# Shaping a minibinder for a TlpA family reductase

The target, a TlpA family protein disulfide reductase from Flavobacteriaceae: MFSSEGFAQDKQLWARSYINKKAPALKLDKWLTEKPDTEGKFIMLDFWATWCGPCKREIPQMNAYSEKFKESLVVIGISAETEEKVKRMTTPKINYYSALDTSKIMNTVYGIQGIPHVVLIDPEGFVRWEGFPTLANHKLTAGVISKIIKDYKTKQ

The starting binder, 91 residues long: DEEEIDRRVERMLDRLERLYPGDRERFDRAFRDFVIYVGRKVFGLSDDSRGSLVDFALSDYEDLEDEEDLRNAIRNFLSNRAYYRELFARR

Predicted starting complex, target first:
């Protein structure tokens, strides 16, 4: 039995799944902010680009998550674009950590085929949430993040 | 059938790539046709919803000046079909 994926087929995830597995090592080419101290914290990776309308519309929400959960969570925006392209974008403003994957190492190991793609990693390095944050049947919310953090702390 | 839809989408993408950046007016018209076709055949949207999709999608692409960025955005548009379906489909 053969199947080919094409434009007509419906998919929910356009990246390789790491759910409940160890996340790939974080290998980024350049930090546009200071490199965060992630020890003991959750890490949220946001794969985005300046040409991605849906990604940019989510930046204010990602800013809100970074602020609301700052004691437990580090948010990192990852773009495979040049520094010049990212810095040319003056709005929306990214208020969280920002880094470049110009070598596309992260893009490749996560198998990114569509963005936005978000990955939430617990302090032990396991992925606890992943996907497009705006899909109604799998929406990333402050409530979802809070529950994942609470569940982790309960098990400690 | 899905193979015919895929072939038509590929042809429309090829046309968009040929028109950009040399003829922006023709590009915009071809992009409108592309979004209408995709909205109907790939996203399953009604006629009313497709008009809104066209206006919304055009707003995302109007400021893109780099051919590679535009190619990436168009391909990503198709990857985000569930998002656009939810945003513009009747509930």
């Amino acid at each position: 039995m053969f199947s080919s994926e094409g434009f007509a087929q419906d998919k929910q995830l356009w990246a390789r799944s790491y759910i409940n597995k160890k996340a790939p090592a974080l290998k980024l080419d350049k930090w546009l902010t200071e490199k965060p101290d992630t020890e003991g914290k959750f890490i949220m990776l946001d794969f985005w680009a300046t040409w991605c309308g849906p990604c940019k519309r989510e930046i204010p929400q990602m800013n809100a998550y970074s602020e609301k959960f700052k004691e437990s969570l580090v948010v990192i925006g990852i773009s495979a674009e040049t520094e010049e392209k990212v810095k040319r974008m003056t709005t929306p403003k990214i208020n969280y950590y920002s880094a470049l994957d110009t070598s596309k190492i992260m893009n490749t190991v996560y198998g990114i085929q569509g963005i936005p793609h978000v990955v939430l990693i617990d302090p032990e390095g396991f992925v606890r949430w992943e996907g497009f944050p705006t899909l109604a049947n799998h929406k990333l919310t402050a409530g979802v993040i809070s529950k994942i953090i609470k569940d982790y702390k309960t098990k400690q | 059938d899905e193979e015919e839809i895929d072939r038509r989408v590929e042809r429309m993408l090829d046309r968009l790539e040929r028109l950009y950046p040399g003829d922006r007016e023709r590009f915009d018209r071809a992009f409108r046709d592309f979004v209408i076709y995709v909205g109907r055949k790939v996203f399953g949207l009604s006629d009313d919803s497709r008009g809104s999709l066209v206006d919304f999608a055009l707003s995302d692409y109007e400021d893109l000046e780099d051919e590679e960025d535009l190619r990436n955005a168009i391909r990503n548009f198709l990857s985000n079909r569930a998002y656009y379906r939810e945003l513009f489909a009747r509930r």

Binder helix 4 lies across target W51, P54, I115 and F132. Helix 1 meets target F7 and A8, while acidic binder residues pair with target R57 and K85. Below, target residues are labelled as such, and all others belong to the binder.

Every structure, and the effect of every replacement, comes from computation rather than measurement. Each candidate is built on and compared with the reference, the best design so far.

## Helices 1 and 4

Q: What do E10D in helix 1 and E86A in helix 4 do?

A: The candidate ranks lower and is dropped. The shorter D10 loses the contact E10 makes with target F7. E86 rests against target L135 and A136 and hydrogen-bonds to the latter's backbone, which alanine's side chain cannot do. The binder also shifts, losing more helix 1 contacts.

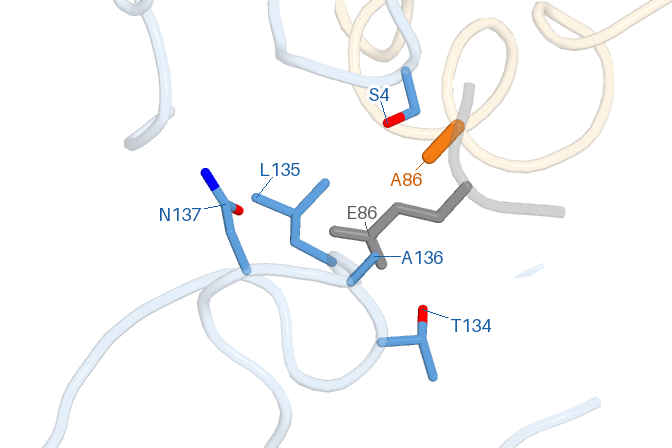
E86A near target L135 and A136, with the old side chain gray, the new one orange and target residues blue. Only one of the repeated predictions is pictured each time, with dashes for its possible hydrogen bonds; only those that persist from model to model count as bonds in the text.

Q: How do N76Y and L78M, both in helix 4, fare?

A: Predicted affinity falls sharply, and neither is kept. In the reference, N76 fits against target W51 and I115 and hydrogen-bonds to the latter's backbone, while L78 touches target F7. The candidate cannot be placed reliably. Tyrosine may be too bulky for the asparagine's niche.

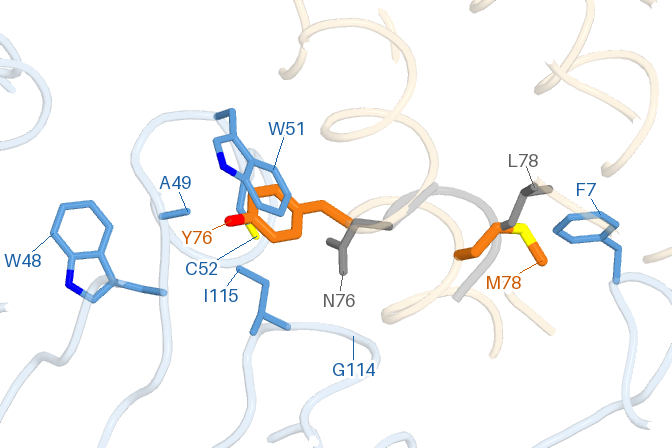
N76Y and L78M, overlaid on the reference pose, with target F7, W51 and I115.

Q: What if N76Y comes with E86L instead?

A: This candidate also ranks far lower and is discarded. Its binding position is uncertain. Both original residues hydrogen-bond to the target backbone, so losing those anchors is a plausible cause, although N76Y is never tested alone.

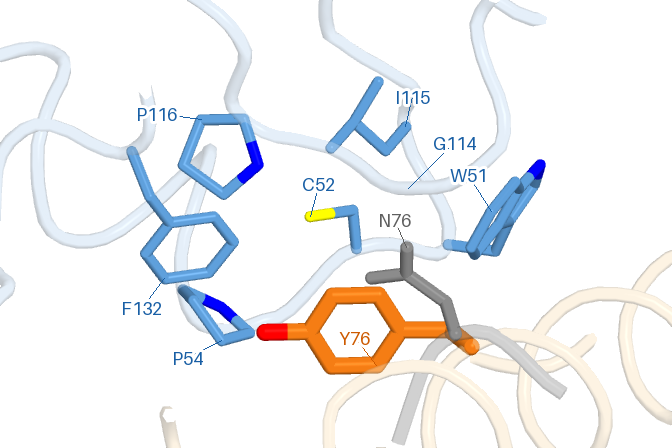
N76Y among target W51, G114, I115 and F132.

Q: What follows from D6R in helix 1, P21G in a loop, and N72D and A73E in helix 4?

A: The set is predicted to destabilize the complex greatly and is left behind. In the reference, D6 hydrogen-bonds to the backbone of target F7 and A8, N72 and A73 lie against target W51, and P21 has no lasting contact. No dependable arrangement emerges. Reversing the charge at position 6, or crowding acids against an aromatic ring, could be responsible.

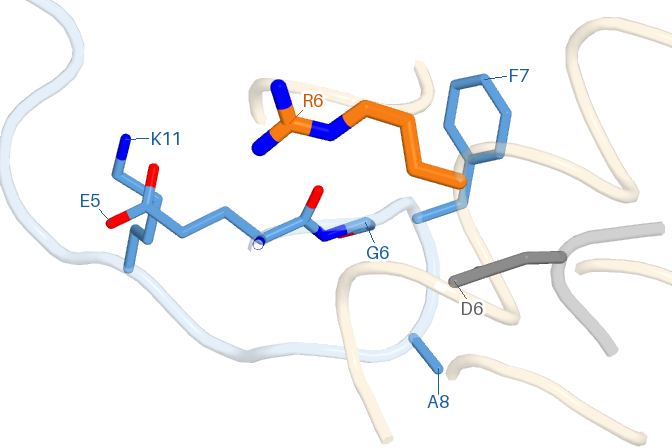
D6R, superimposed on the reference pose, near target G6, F7 and A8.

## Around target W51, R57 and K85

Q: How does the binder respond to D6W with D69N in helix 4?

A: It is expected to be a weaker binder, so the reference stays. W6 loses the aspartate's hydrogen bonds, and neighbouring residues release target F7 and A8. Neutral N69 still touches target W51 and avoids the like charge of target E81, but gives up the salt bridge to target K85. New contacts from D60 and Y61 apparently do not compensate.

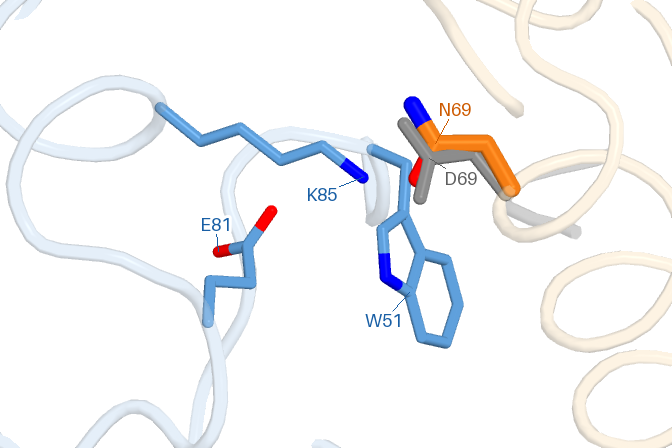
D69N beside target W51, E81 and K85.

Q: What comes of Y83H and Y84F in helix 4?

A: The predicted effect is negative, and both are dropped. H83 keeps contact with target P54 and adds target F132, but lacks the tyrosine's hydrogen bond to target R57. Y84 only grazes the target, whereas F84 meets target F7. The binder shifts, and helix 1 loses contacts with target F7 and A8.

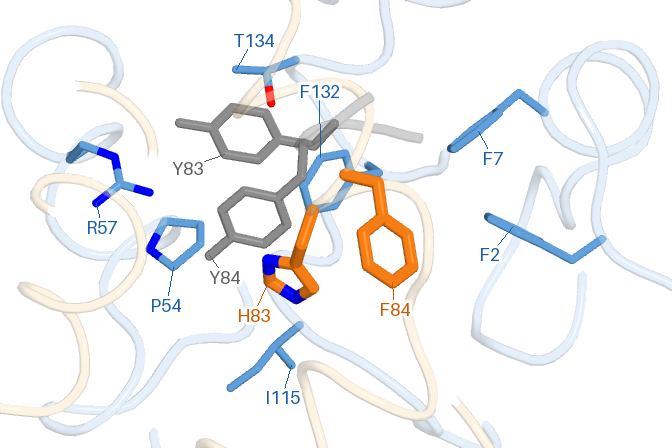
Y83H and Y84F with target F7, P54, R57 and F132.

Q: What about D60Q in helix 3 together with D69L?

A: Predicted affinity falls steeply, leaving the reference unchanged. Removing these acids removes their salt bridges to target R57 and K85, and L69 only brushes target W51. The bridge from D66 to target K85 also disappears. Although E68 finds target K104, the result suggests that the original charge pairing matters.

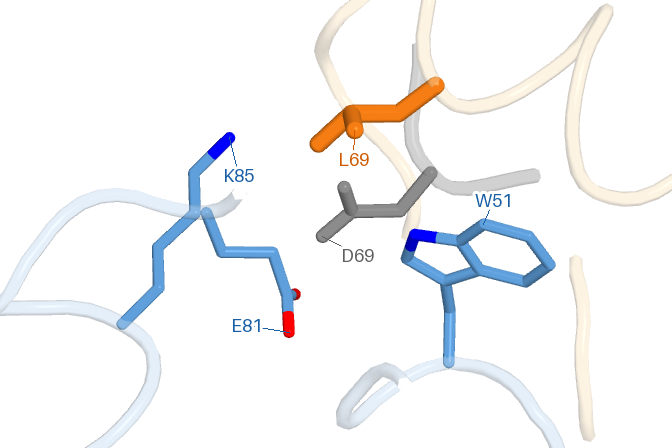
D69L near target W51, E81 and K85.

Q: What happens with L64R, in the loop before helix 4, plus D69E, Y84M and E86R?

A: The candidate ranks far lower and is set aside. With no trustworthy placement, only the old contacts offer clues. Arginine puts a charge where L64 lies against target W51 and reverses the charge at E86, while a longer acid may disturb the bridge from position 69 to target K85. Y84 has little contact to lose.

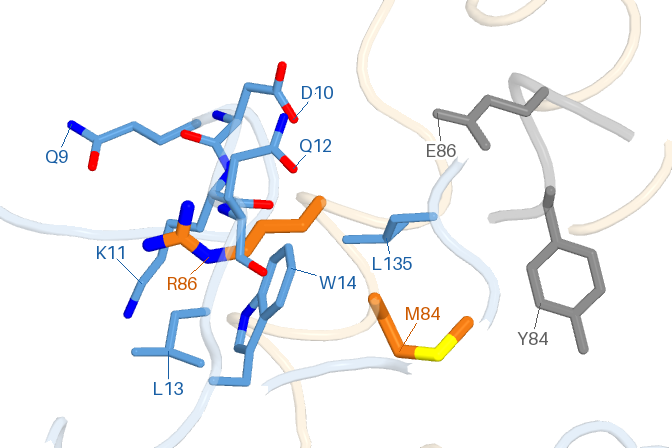
E86R and Y84M, overlaid on the reference pose, with target Q12, W14 and L135.

Q: How do D6W, D60Y, L78E and N80Y, spread over three helices, fare together?

A: A much weaker binder is expected, and none is retained. The new geometry is unresolved. The replacements remove the acid facing target R57, put a charge where L78 meets target F7, and swap D6 and N80, both hydrogen-bonded to the target backbone, for large rings. Any of these could contribute.

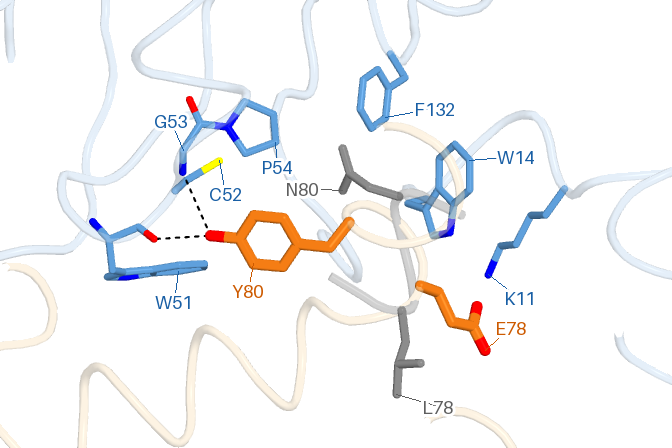
N80Y and L78E with target W14, P54 and F132.

Q: What is the effect of E65Q, in the loop before helix 4, with A73Y?

A: The pair is predicted to stabilize the complex and enters the reference. E65 has no lasting contact, but Q65 lies against target K85 and R88 and hydrogen-bonds to the arginine. E68 gains a salt bridge to target K85, while S79 loses a hydrogen bond to target Q113. Y73 touches target W51 less than alanine does, so the loop seems the likelier source of the gain, though neither replacement is isolated.

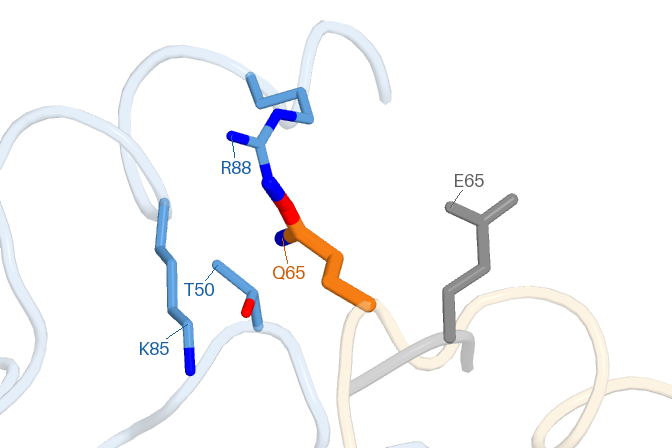
E65Q beside target T50, K85 and R88.

## The flanks and the patch at target W14

Q: What do I5T in helix 1, F56L in helix 3, Y84L and E86S do?

A: The predicted effect is strongly negative, and all are dropped. L56 still meets target R57, and positions 5 and 84 have little contact before or after. The shorter S86 loses the hydrogen bond to target A136. As the binder shifts, Q65 loses its bond to target R88 and N76 its packing against target I115.

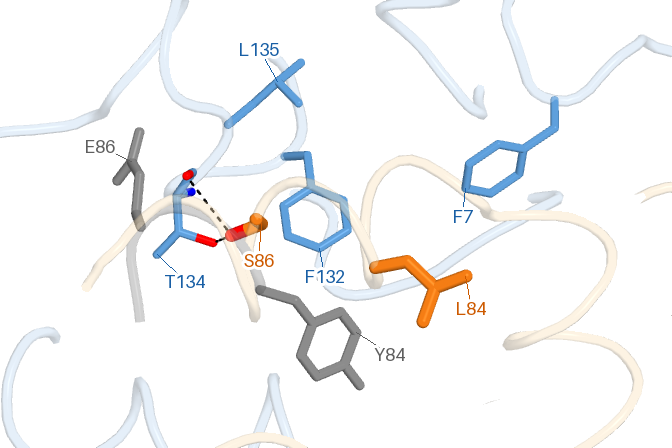
E86S and Y84L, with the old binder overlaid on the new pose, near target F7 and L135.

Q: How does V9A in helix 1 fare with L64K?

A: Predicted affinity falls, and the reference stands. A9 preserves the contact with target F7, but K64 leaves target W51, and Q65 loses its hydrogen bond to target R88. Together with L64R, this suggests that a positive side chain is a poor partner for that tryptophan.

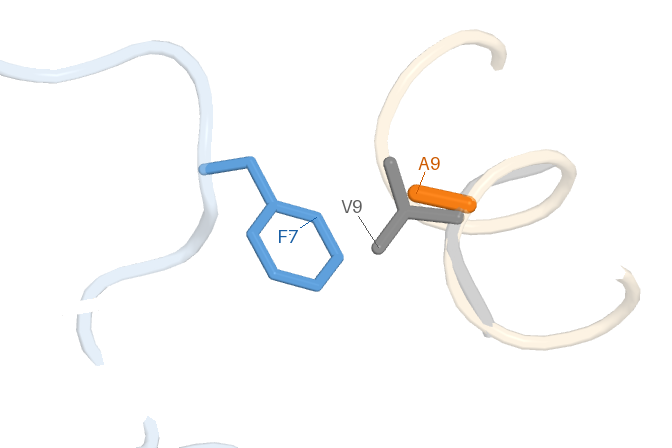
V9A next to target F7.

Q: What results from E2R in helix 1 and A82Q in helix 4?

A: The candidate ranks higher and becomes the reference. E2 touches target A8 and hydrogen-bonds to target Q9, whereas R2 only skims target E5. Q82 meets target L135 just as alanine does, and D6 and S79 lose contacts. The contacts do not explain this gain.

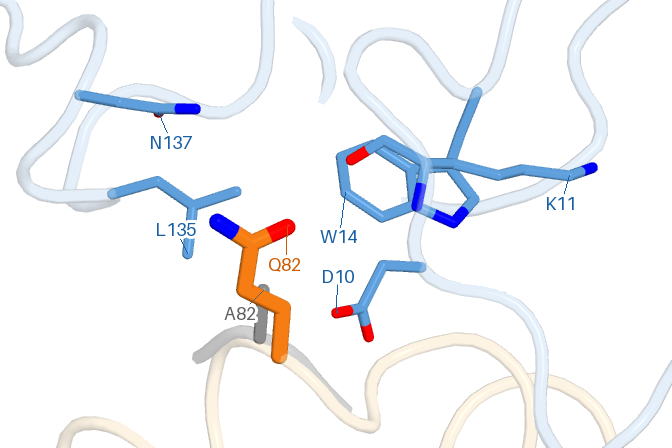
A82Q with target W14, L135 and N137.

Q: What about S52D in helix 3, L64F in the loop, and S79A and N80T in helix 4?

A: Predicted affinity rises, and all four carry forward. D52, like serine, makes no lasting contact. F64 keeps the contact with target W51, now between aromatic side chains. A79 retains the hydrogen bond to target W14, which uses the backbone. T80 trades a hydrogen bond to target I115 for packing against target W14 and G114, still touching target F132. Elsewhere, D6 gains a hydrogen bond to target S4, while V9, N76 and Q82 lose some packing. A closer fit at 64 or 80 is plausible but unproven.

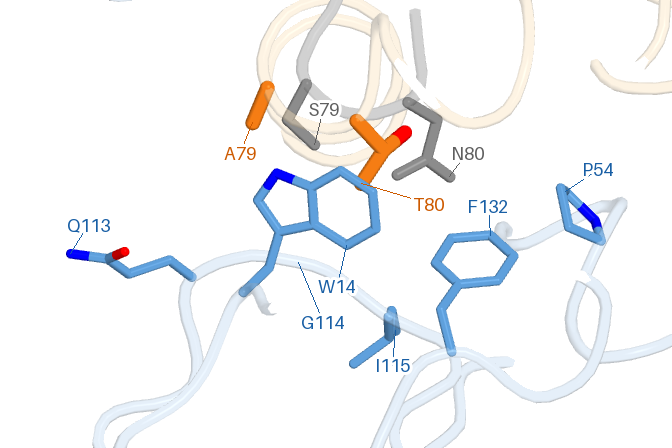
N80T and S79A among target W14, G114, I115 and F132.

Q: What do P21D in a loop and F56T in helix 3 bring?

A: A stronger binder is expected, and both are kept. Position 21 has no lasting target contact either way. T56 only grazes target R57, against which phenylalanine lies, and R81 loses contact with target Q9. Nothing in these contacts accounts for the improvement.

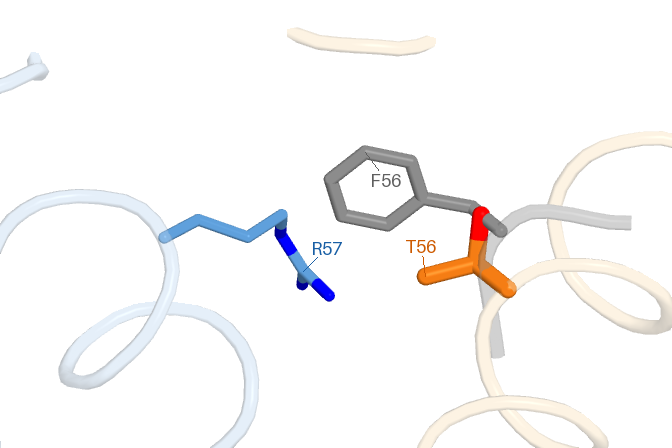
F56T beside target R57.

## The whole interface

The best design carries E2R, P21D, S52D, F56T, L64F, E65Q, A73Y, S79A, N80T and A82Q. It ranks far higher than the start, and its interface is predicted with confidence.

Its sequence: DREEIDRRVERMLDRLERLYDGDRERFDRAFRDFVIYVGRKVFGLSDDSRGDLVDTALSDYEDFQDEEDLRNYIRNFLATRQYYRELFARR

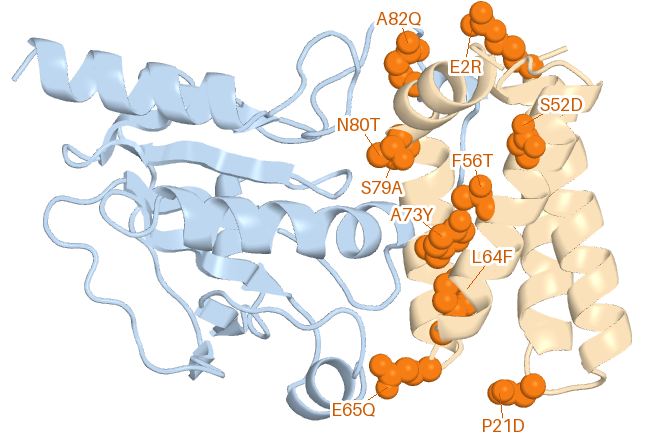
The final complex, with the target pale blue, the binder pale orange and side chains that differ from the start as orange spheres.

The predictions favor a binder that surrounds target W51 and offers acids to the nearby basic residues. Position 64 suits leucine or phenylalanine, joined at the ring by N72, Y73 and N76. D60 and D63 pair with target R57 and K56 respectively. D66, E68 and D69 gather around target K85, with neutral Q65 alongside.

Along helix 4, they favor asparagine at 76 and glutamate at 86 for hydrogen bonds to the target backbone, compact residues at 79 and 80 beside target W14, and tyrosine at 83 against target P54 and F132. Near the target's N terminus, hydrophobic L13, V42 and L78 cover target F2 and F7, while D6 and E10 supply hydrogen bonds.

They disfavor candidates with tyrosine at 76 or 80, a positive charge at 64, or replacements of D6, D60, D69, L78, Y84 or E86. Because every candidate combines replacements, each of these preferences remains an inference.